# Fitting a nanobody to an MmcQ/YjbR family protein

The surface this nanobody covers is a patch of loops and strands on a bacterial MmcQ/YjbR family DNA-binding protein. One loop presents a phenylalanine among prolines, another a tyrosine and a histidine, and the strands add methionine, tryptophan and several lysines.

Target sequence: MHFDDLRAYLQSKAGTFEDFPFGPEPLVAKVRGKMFALVSFRKSPLRISLKCDPNYAIVLRETYPAIQAGYHLNKRHWNTVTLDGSIPEEEVLKMIDQSYKLVVKSLPKAQQQNLESSQ

Starting nanobody: QVQLVESGGGVVQPGRSLRLSCAASGFISSFAYLGWYRQAPGKQRELVASIAVELGYTNYADSVKGRFTISRDNSKNTMYLQMNSLKPEDTAVYYCATITPEELDAYGFAHWGQGTQVTVSS

Structure prediction before any mutation:
């Protein structure tokens, strides 16, 4: 998966805003001010950090060598996925969707409804 | 409860060096990012340099790349900014900042020191 394709997919999520709070990388994708993805893109392969259900995060790390506990993040709630081709792109997109949904569910209900209507 | 204290600022001539220190009350190895920011009079605060703690990679503003080096000593809970070839444009209050993984996850702001003045004048 190329960086431009990944970036476009992140931007396709309703209410997405890009930020660079720590310098040129990582790129941080946010929804209503909350992070749902962090992308390290200056070196190959790409790495993306995504929020995950804590129990499922452990399952993913045990299933895929390319998945580690989230670098620089709460390791219970975040995974870092190395996009080295060992994980199908469709599975990476599902993990992005799951991260986005988890973060949106943590928002006040009014903000969740606002995001739904702006699709 | 994280406290950060900067030191090492002062008045120097162009072309000289200074080393800033930032002492932390907690373990710097437990943070997500460590950074130095600066603010010149009438300007917005800008990132100078940062360390991503776990993987150890560094970032620098283009204006300081090749002249400044960020580093840390975990045993002393201290981070450093070595500033070489100083220019009048580097005159600013320099702040150290940190953020924990928990604060990053929760949109937390970095913890900030009180600042140390660096003045580069002929």
């Amino acid at each position: 998966m190329h960086f431009d394709d990944l970036r476009a997919y992140l931007q396709s999520k309703a209410g997405t805003f890009e930020d660079f709070p720590f310098g040129p990388e990582p790129l941080v994708a946010k929804v209503r001010g909350k992070m749902f993805a962090l992308v390290s893109f200056r070196k190959s392969p790409l790495r993306i950090s995504l929020k995950c259900d804590p129990n499922y995060a452990i399952v993913l790390r045990e299933t895929y060598p390319a998945i580690q506990a989230g670098y620089h993040l709460n390791k219970r709630h975040w995974n870092t996925v190395t996009l080295d081709g060992s994980i199908p792109e469709e599975e990476v997109l599902k993990m992005i969707d799951q991260s986005y949904k988890l973060v949106v569910k943590s928002l006040p209900k009014a903000q969740q409804q606002n995001l739904e209507s702006s699709q | 409860q994280v406290q950060l204290v900067e030191s090492g600022g002062g008045v120097v001539q162009p072309g000289r060096s200074l080393r800033l220190s930032c002492a932390a009350s907690g373990f710097i190895s437990s943070f997500a990012y460590l950074g130095w920011y600066r603010q010149a009079p009438g300007k917005q605060r800008e990132l100078v340099a940062s360390i991503a703690v776990e993987l150890g990679y560094t970032n620098y503003a283009d204006s300081v790349k090749g002249r400044f080096t960020i580093s840390r000593d975990n045993s002393k809970n201290t981070m450093y900014l070595q500033m070489n070839s100083l220019k009048p444009e580097d005159t600013a209050v320099y702040y150290c900042a940190t953020i924990t993984p928990e604060e990053l996850d929760a949109y937390g702001f970095a913890h900030w020191g009180q600042g140390t003045q660096v003045t580069v004048s002929s």

Each candidate mutates the parent sequence, meaning the best design so far. All structures and outcomes here are computed predictions, not measurements. Numbering runs sequentially along each chain rather than following an antibody scheme, and mutations are always in the binder.

## 1. V53->Y

V53, in CDR2, only grazes target H72. What would you expect from a tyrosine here?

Result: Expect weaker binding, likely. The candidate has no reliable pose, and valine's slight contact doesn't explain why.

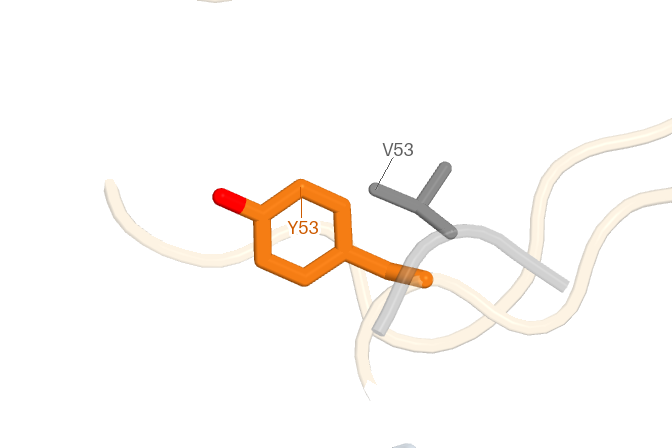
V53->Y, with the old side chain gray and the new one orange; target residues, blue in close-ups, are too distant to appear. Throughout, dashed lines are the polar contacts of just the one model drawn; the text counts only contacts that most of the models share.

## 2. E54->M/N59->W

In CDR2, E54 rests against target Y71 and H72, hydrogen-bonds with H72 and forms a salt bridge to K75. Binder N59 touches target P24 and hydrogen-bonds to the backbone of F22 and E25. Would this pair of mutations improve on the parent sequence?

Result: No, a predicted setback, with no dependable pose. Lost polar contacts may be responsible, though neither mutation can be singled out.

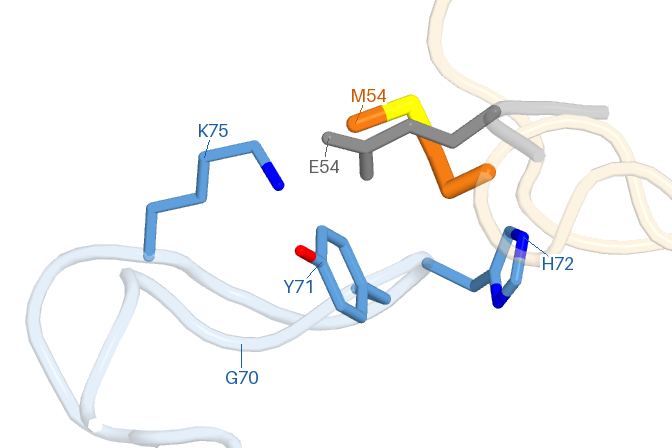
E54->M, overlaid on the parent's pose, near target G70, Y71, H72 and K75.

## 3. L55->G/D105->E

CDR2's L55 lies against target Y71 and H72, its backbone hydrogen-bonding to H72. CDR3's D105 forms a salt bridge with target K51 and a hydrogen bond with W78. Is this candidate better, worse or tied?

Result: Worse, by prediction, and its placement is uncertain. Glycine removes a hydrophobic side chain and may loosen the loop, but this comparison cannot separate the mutations.

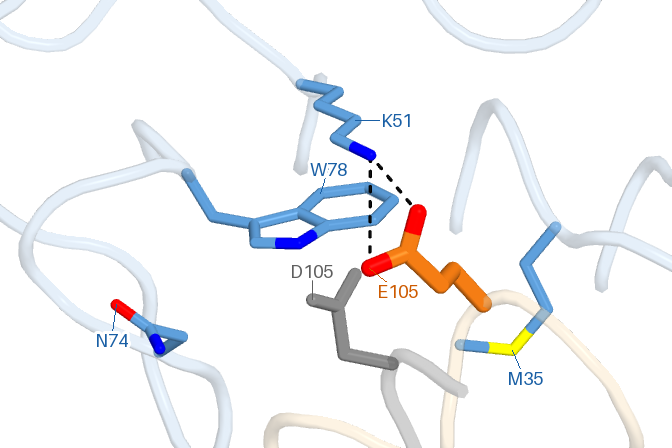
D105->E near target M35, K51, N74 and W78.

## 4. L55->D

The same leucine, beside target Y71 and H72, becomes aspartate. What should happen to binding?

Result: Expect it to weaken. No clear pose emerges; a charged group probably suits these rings less than leucine does.

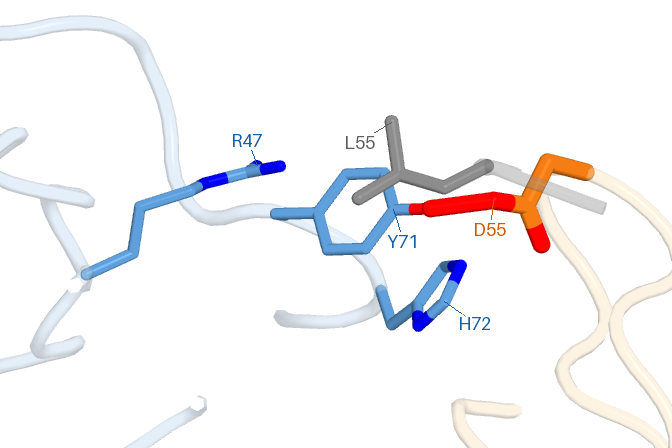
L55->D near target R47, Y71 and H72.

## 5. P101->I/D105->Y

In CDR3, P101 contacts target H72 and L73, while D105 engages target K51 and W78. Would swapping in this candidate help?

Result: No, a computed setback, without a trustworthy pose. Losing proline's rigidity, aspartate's charge or both could account for it.

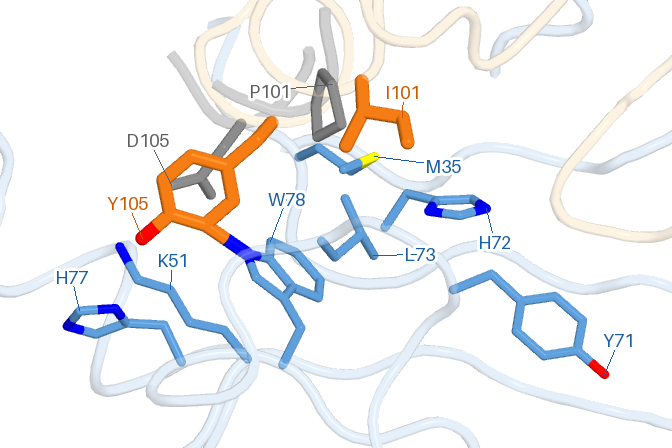
P101->I/D105->Y near target M35, K51, H72, L73 and W78.

## 6. L55->T

Threonine, small and uncharged, replaces the leucine against target Y71 and H72. Better, worse or tie?

Result: Worse in the prediction, with the binding mode unresolved. Glycine, aspartate and threonine all offer less hydrophobic surface than leucine, a plausible common weakness.

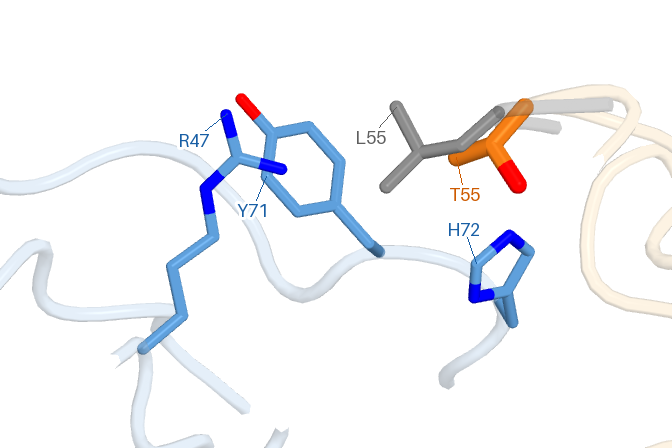
L55->T, overlaid on the parent's pose, near target R47, Y71 and H72.

## 7. A52->L/E54->L

CDR2's A52 sits against target H72, and E54 engages target Y71, H72 and K75. What would you expect from leucine at both positions?

Result: Probably weaker predicted binding. No convincing pose is found, so crowding at 52 and a lost salt bridge at 54 remain only possibilities.

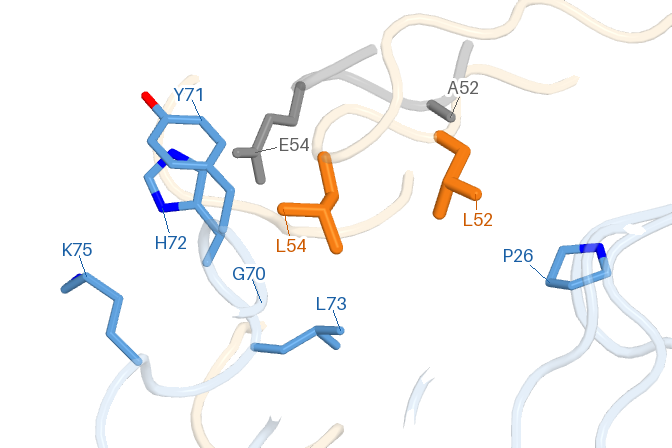
A52->L/E54->L near target P26, Y71, H72 and K75.

## 8. N59->K

Binder N59 hydrogen-bonds to the target backbone at F22 and E25. Would lysine be an upgrade?

Result: No, a predicted step back, with no settled pose. Asparagine's compact amide can both donate and accept hydrogen bonds, a fit that lysine and tryptophan probably cannot reproduce.

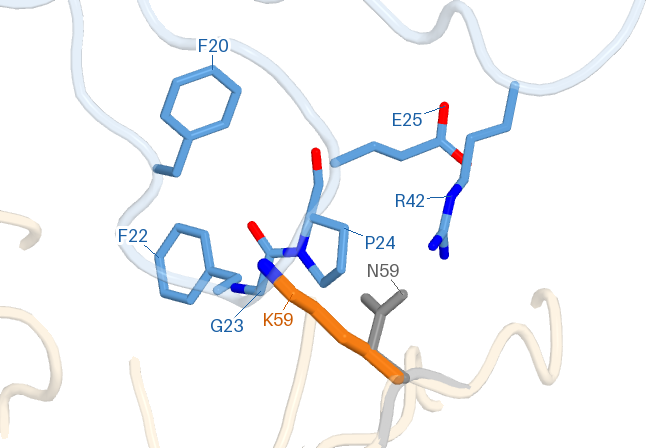
N59->K, overlaid on the parent's pose, near target F22, P24, E25 and R42.

## 9. D105->E

The aspartate that meets target K51 and W78 grows by one carbon, this time with no other mutation. Better, worse or tie?

Result: Better, as computed, and this becomes the parent sequence. E105 keeps a hydrogen bond to target W78, also leans against that residue, and makes a backbone-to-backbone hydrogen bond with target M35. The K51 salt bridge is absent from this model. Target F22 gains contact with binder S50 and loses it with L104.

Extra reach may help the acid settle against W78. The result also points to L55->G as the liability in candidate 3.

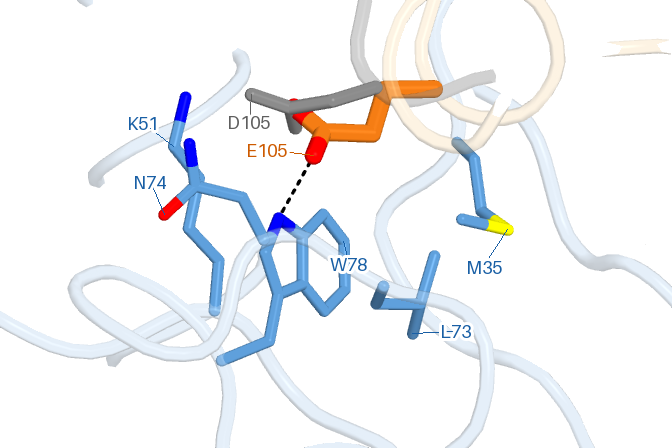
D105->E near target M35, K51, L73, N74 and W78.

## 10. E105->K

Binder E105 contacts target M35 and W78. What would you expect from reversing its charge?

Result: Expect much weaker binding. The candidate cannot be placed reliably, and repulsion from target K34 and K51 is a plausible cause.

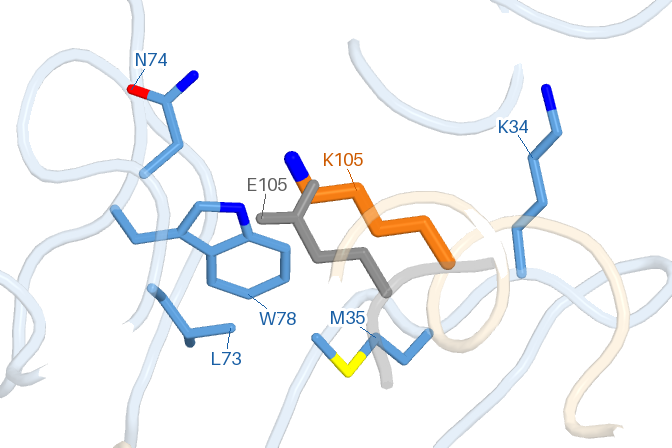
E105->K near target K34, M35, L73, N74 and W78.

## 11. S50->Y

CDR2's S50 nestles against target F22 and hydrogen-bonds to its backbone. Would tyrosine improve on the parent sequence?

Result: No, a large predicted setback, with no credible pose. Tyrosine keeps a hydroxyl but holds it much farther out, on a ring that probably doesn't fit.

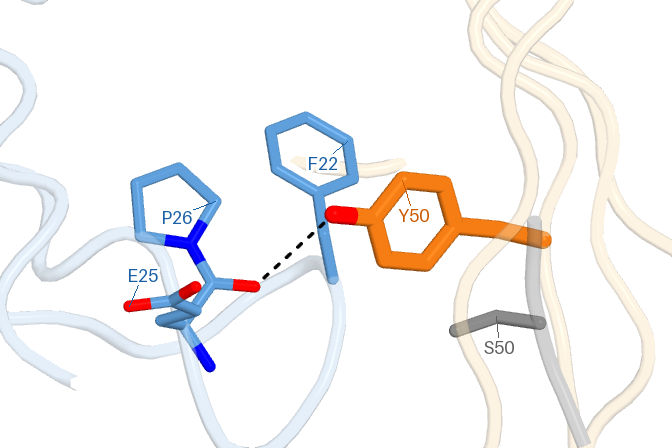
S50->Y near target F22, E25 and P26.

## 12. E105->Y

An aromatic ring replaces the glutamate beside target M35 and W78. Better, worse or tie?

Result: Far worse by prediction, and the pose is uncertain. Together with the lysine result, this suggests that the site prefers an acid.

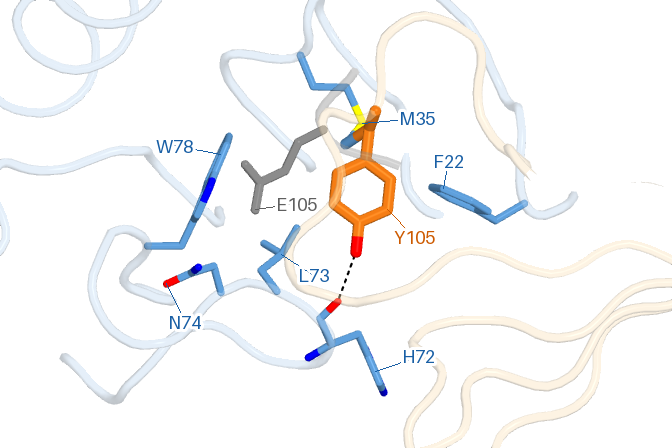
E105->Y near target F22, M35, L73 and W78.

## 13. A52->Y/L55->I

In this parent, A52 only brushes target H72, while L55 still lies against target Y71 and H72. What should these mutations do?

Result: Expect far weaker binding, with no well-defined pose. Tyrosine may crowd the loop, or isoleucine's branching may spoil the fit; their effects cannot be separated.

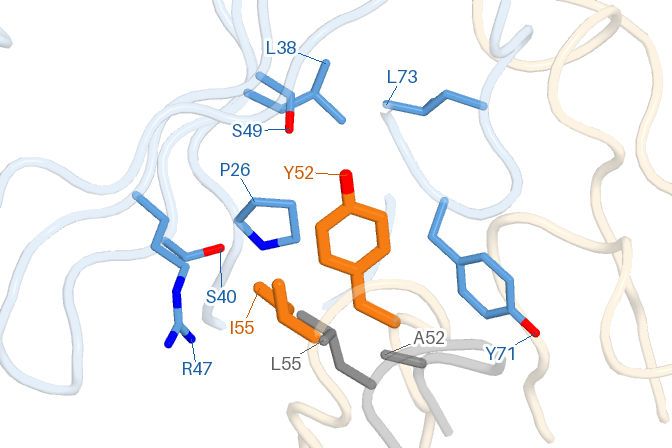
A52->Y/L55->I near target P26, S40, R47, Y71 and L73.

## 14. V53->Y/G108->E

Binder V53 grazes target H72, and CDR3's G108 makes no consistent target contact. Would this candidate improve on the parent sequence?

Result: Yes, a predicted improvement, and both mutations carry forward. E108 forms a salt bridge with target K34, while Y53 still only skims H72. Binder Y107 gains a hydrogen bond to target D19 and loses contact with G33. Binder L104 regains target F22, and framework K65 comes near the like-charged target R42.

The new salt bridge is the likelier source of the gain, although this candidate alone doesn't isolate it.

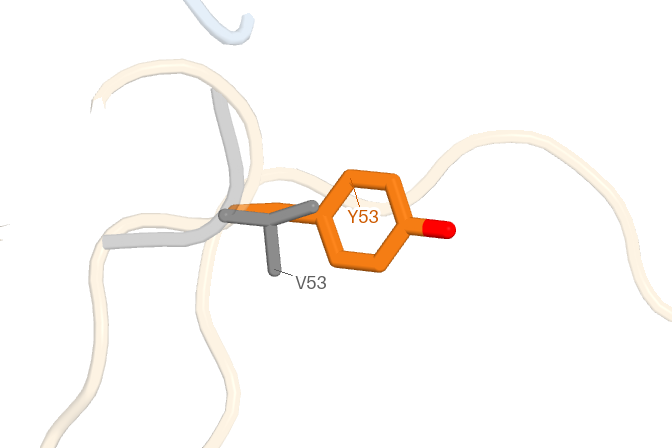
V53->Y, with no target residue near enough to draw.

## 15. Y53->V

Binder Y53, in marginal contact with target H72, returns to valine while E108 stays. Better, worse or tie?

Result: Better, by prediction, so valine is kept. V53 also just grazes H72, and binder Y107 loses contact with target P21, so the contacts don't explain the gain. This sequence differs from candidate 9 only by G108->E, which isolates that mutation as favorable.

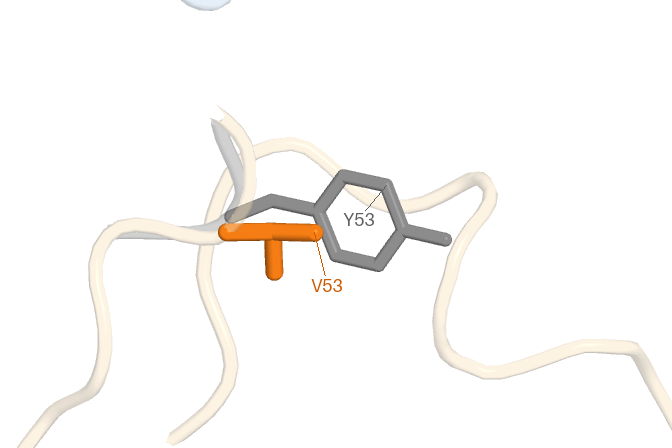
Y53->V, with no target residue near enough to draw.

## What this target wants

The best design is candidate 15, the starting nanobody with D105->E/G108->E. Its predicted binding is far better than the start's, and its interface is modelled with moderate confidence.

Final sequence: QVQLVESGGGVVQPGRSLRLSCAASGFISSFAYLGWYRQAPGKQRELVASIAVELGYTNYADSVKGRFTISRDNSKNTMYLQMNSLKPEDTAVYYCATITPEELEAYEFAHWGQGTQVTVSS

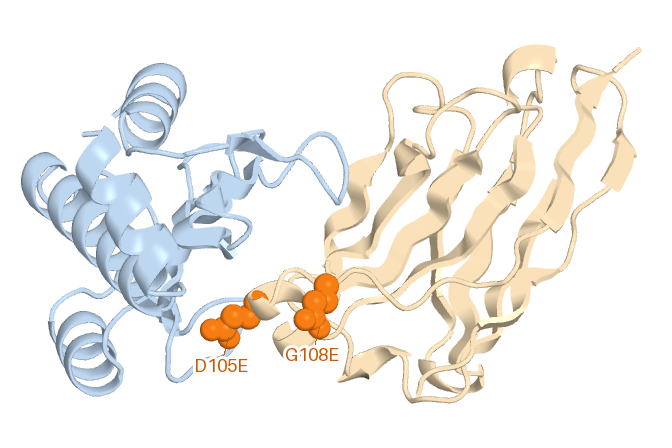
The final complex, with the target pale blue, the binder pale orange and the mutated side chains E105 and E108 as orange spheres.

The predictions favor a close fit around both target loops. Binder A32, Y33, A52, E54, L55 and P101 surround target H72, with leucine preferred at 55 and E54 also pairing with target K75. Binder Y33, L47, I99, L104 and F109 give target F22 a hydrophobic setting, while the small, polar S50 and N59 hydrogen-bond to that loop's backbone.

Along the strands, the predictions favor acids in CDR3. Glutamate at 105 lies against target W78 and, in the final model, pairs with K51. Glutamate also helps at 108, although its salt bridge to target K34 in candidate 14 is not among the final model's contacts. Between them, Y107 covers target D19, V28, K30 and M35.

The predictions argue against tyrosine at 50 or 53, small polar residues at 55, lysine at 59, and lysine or tyrosine at 105. Enlarging A52 or replacing E54 or P101 also looks unfavorable, though that evidence comes only from paired mutations.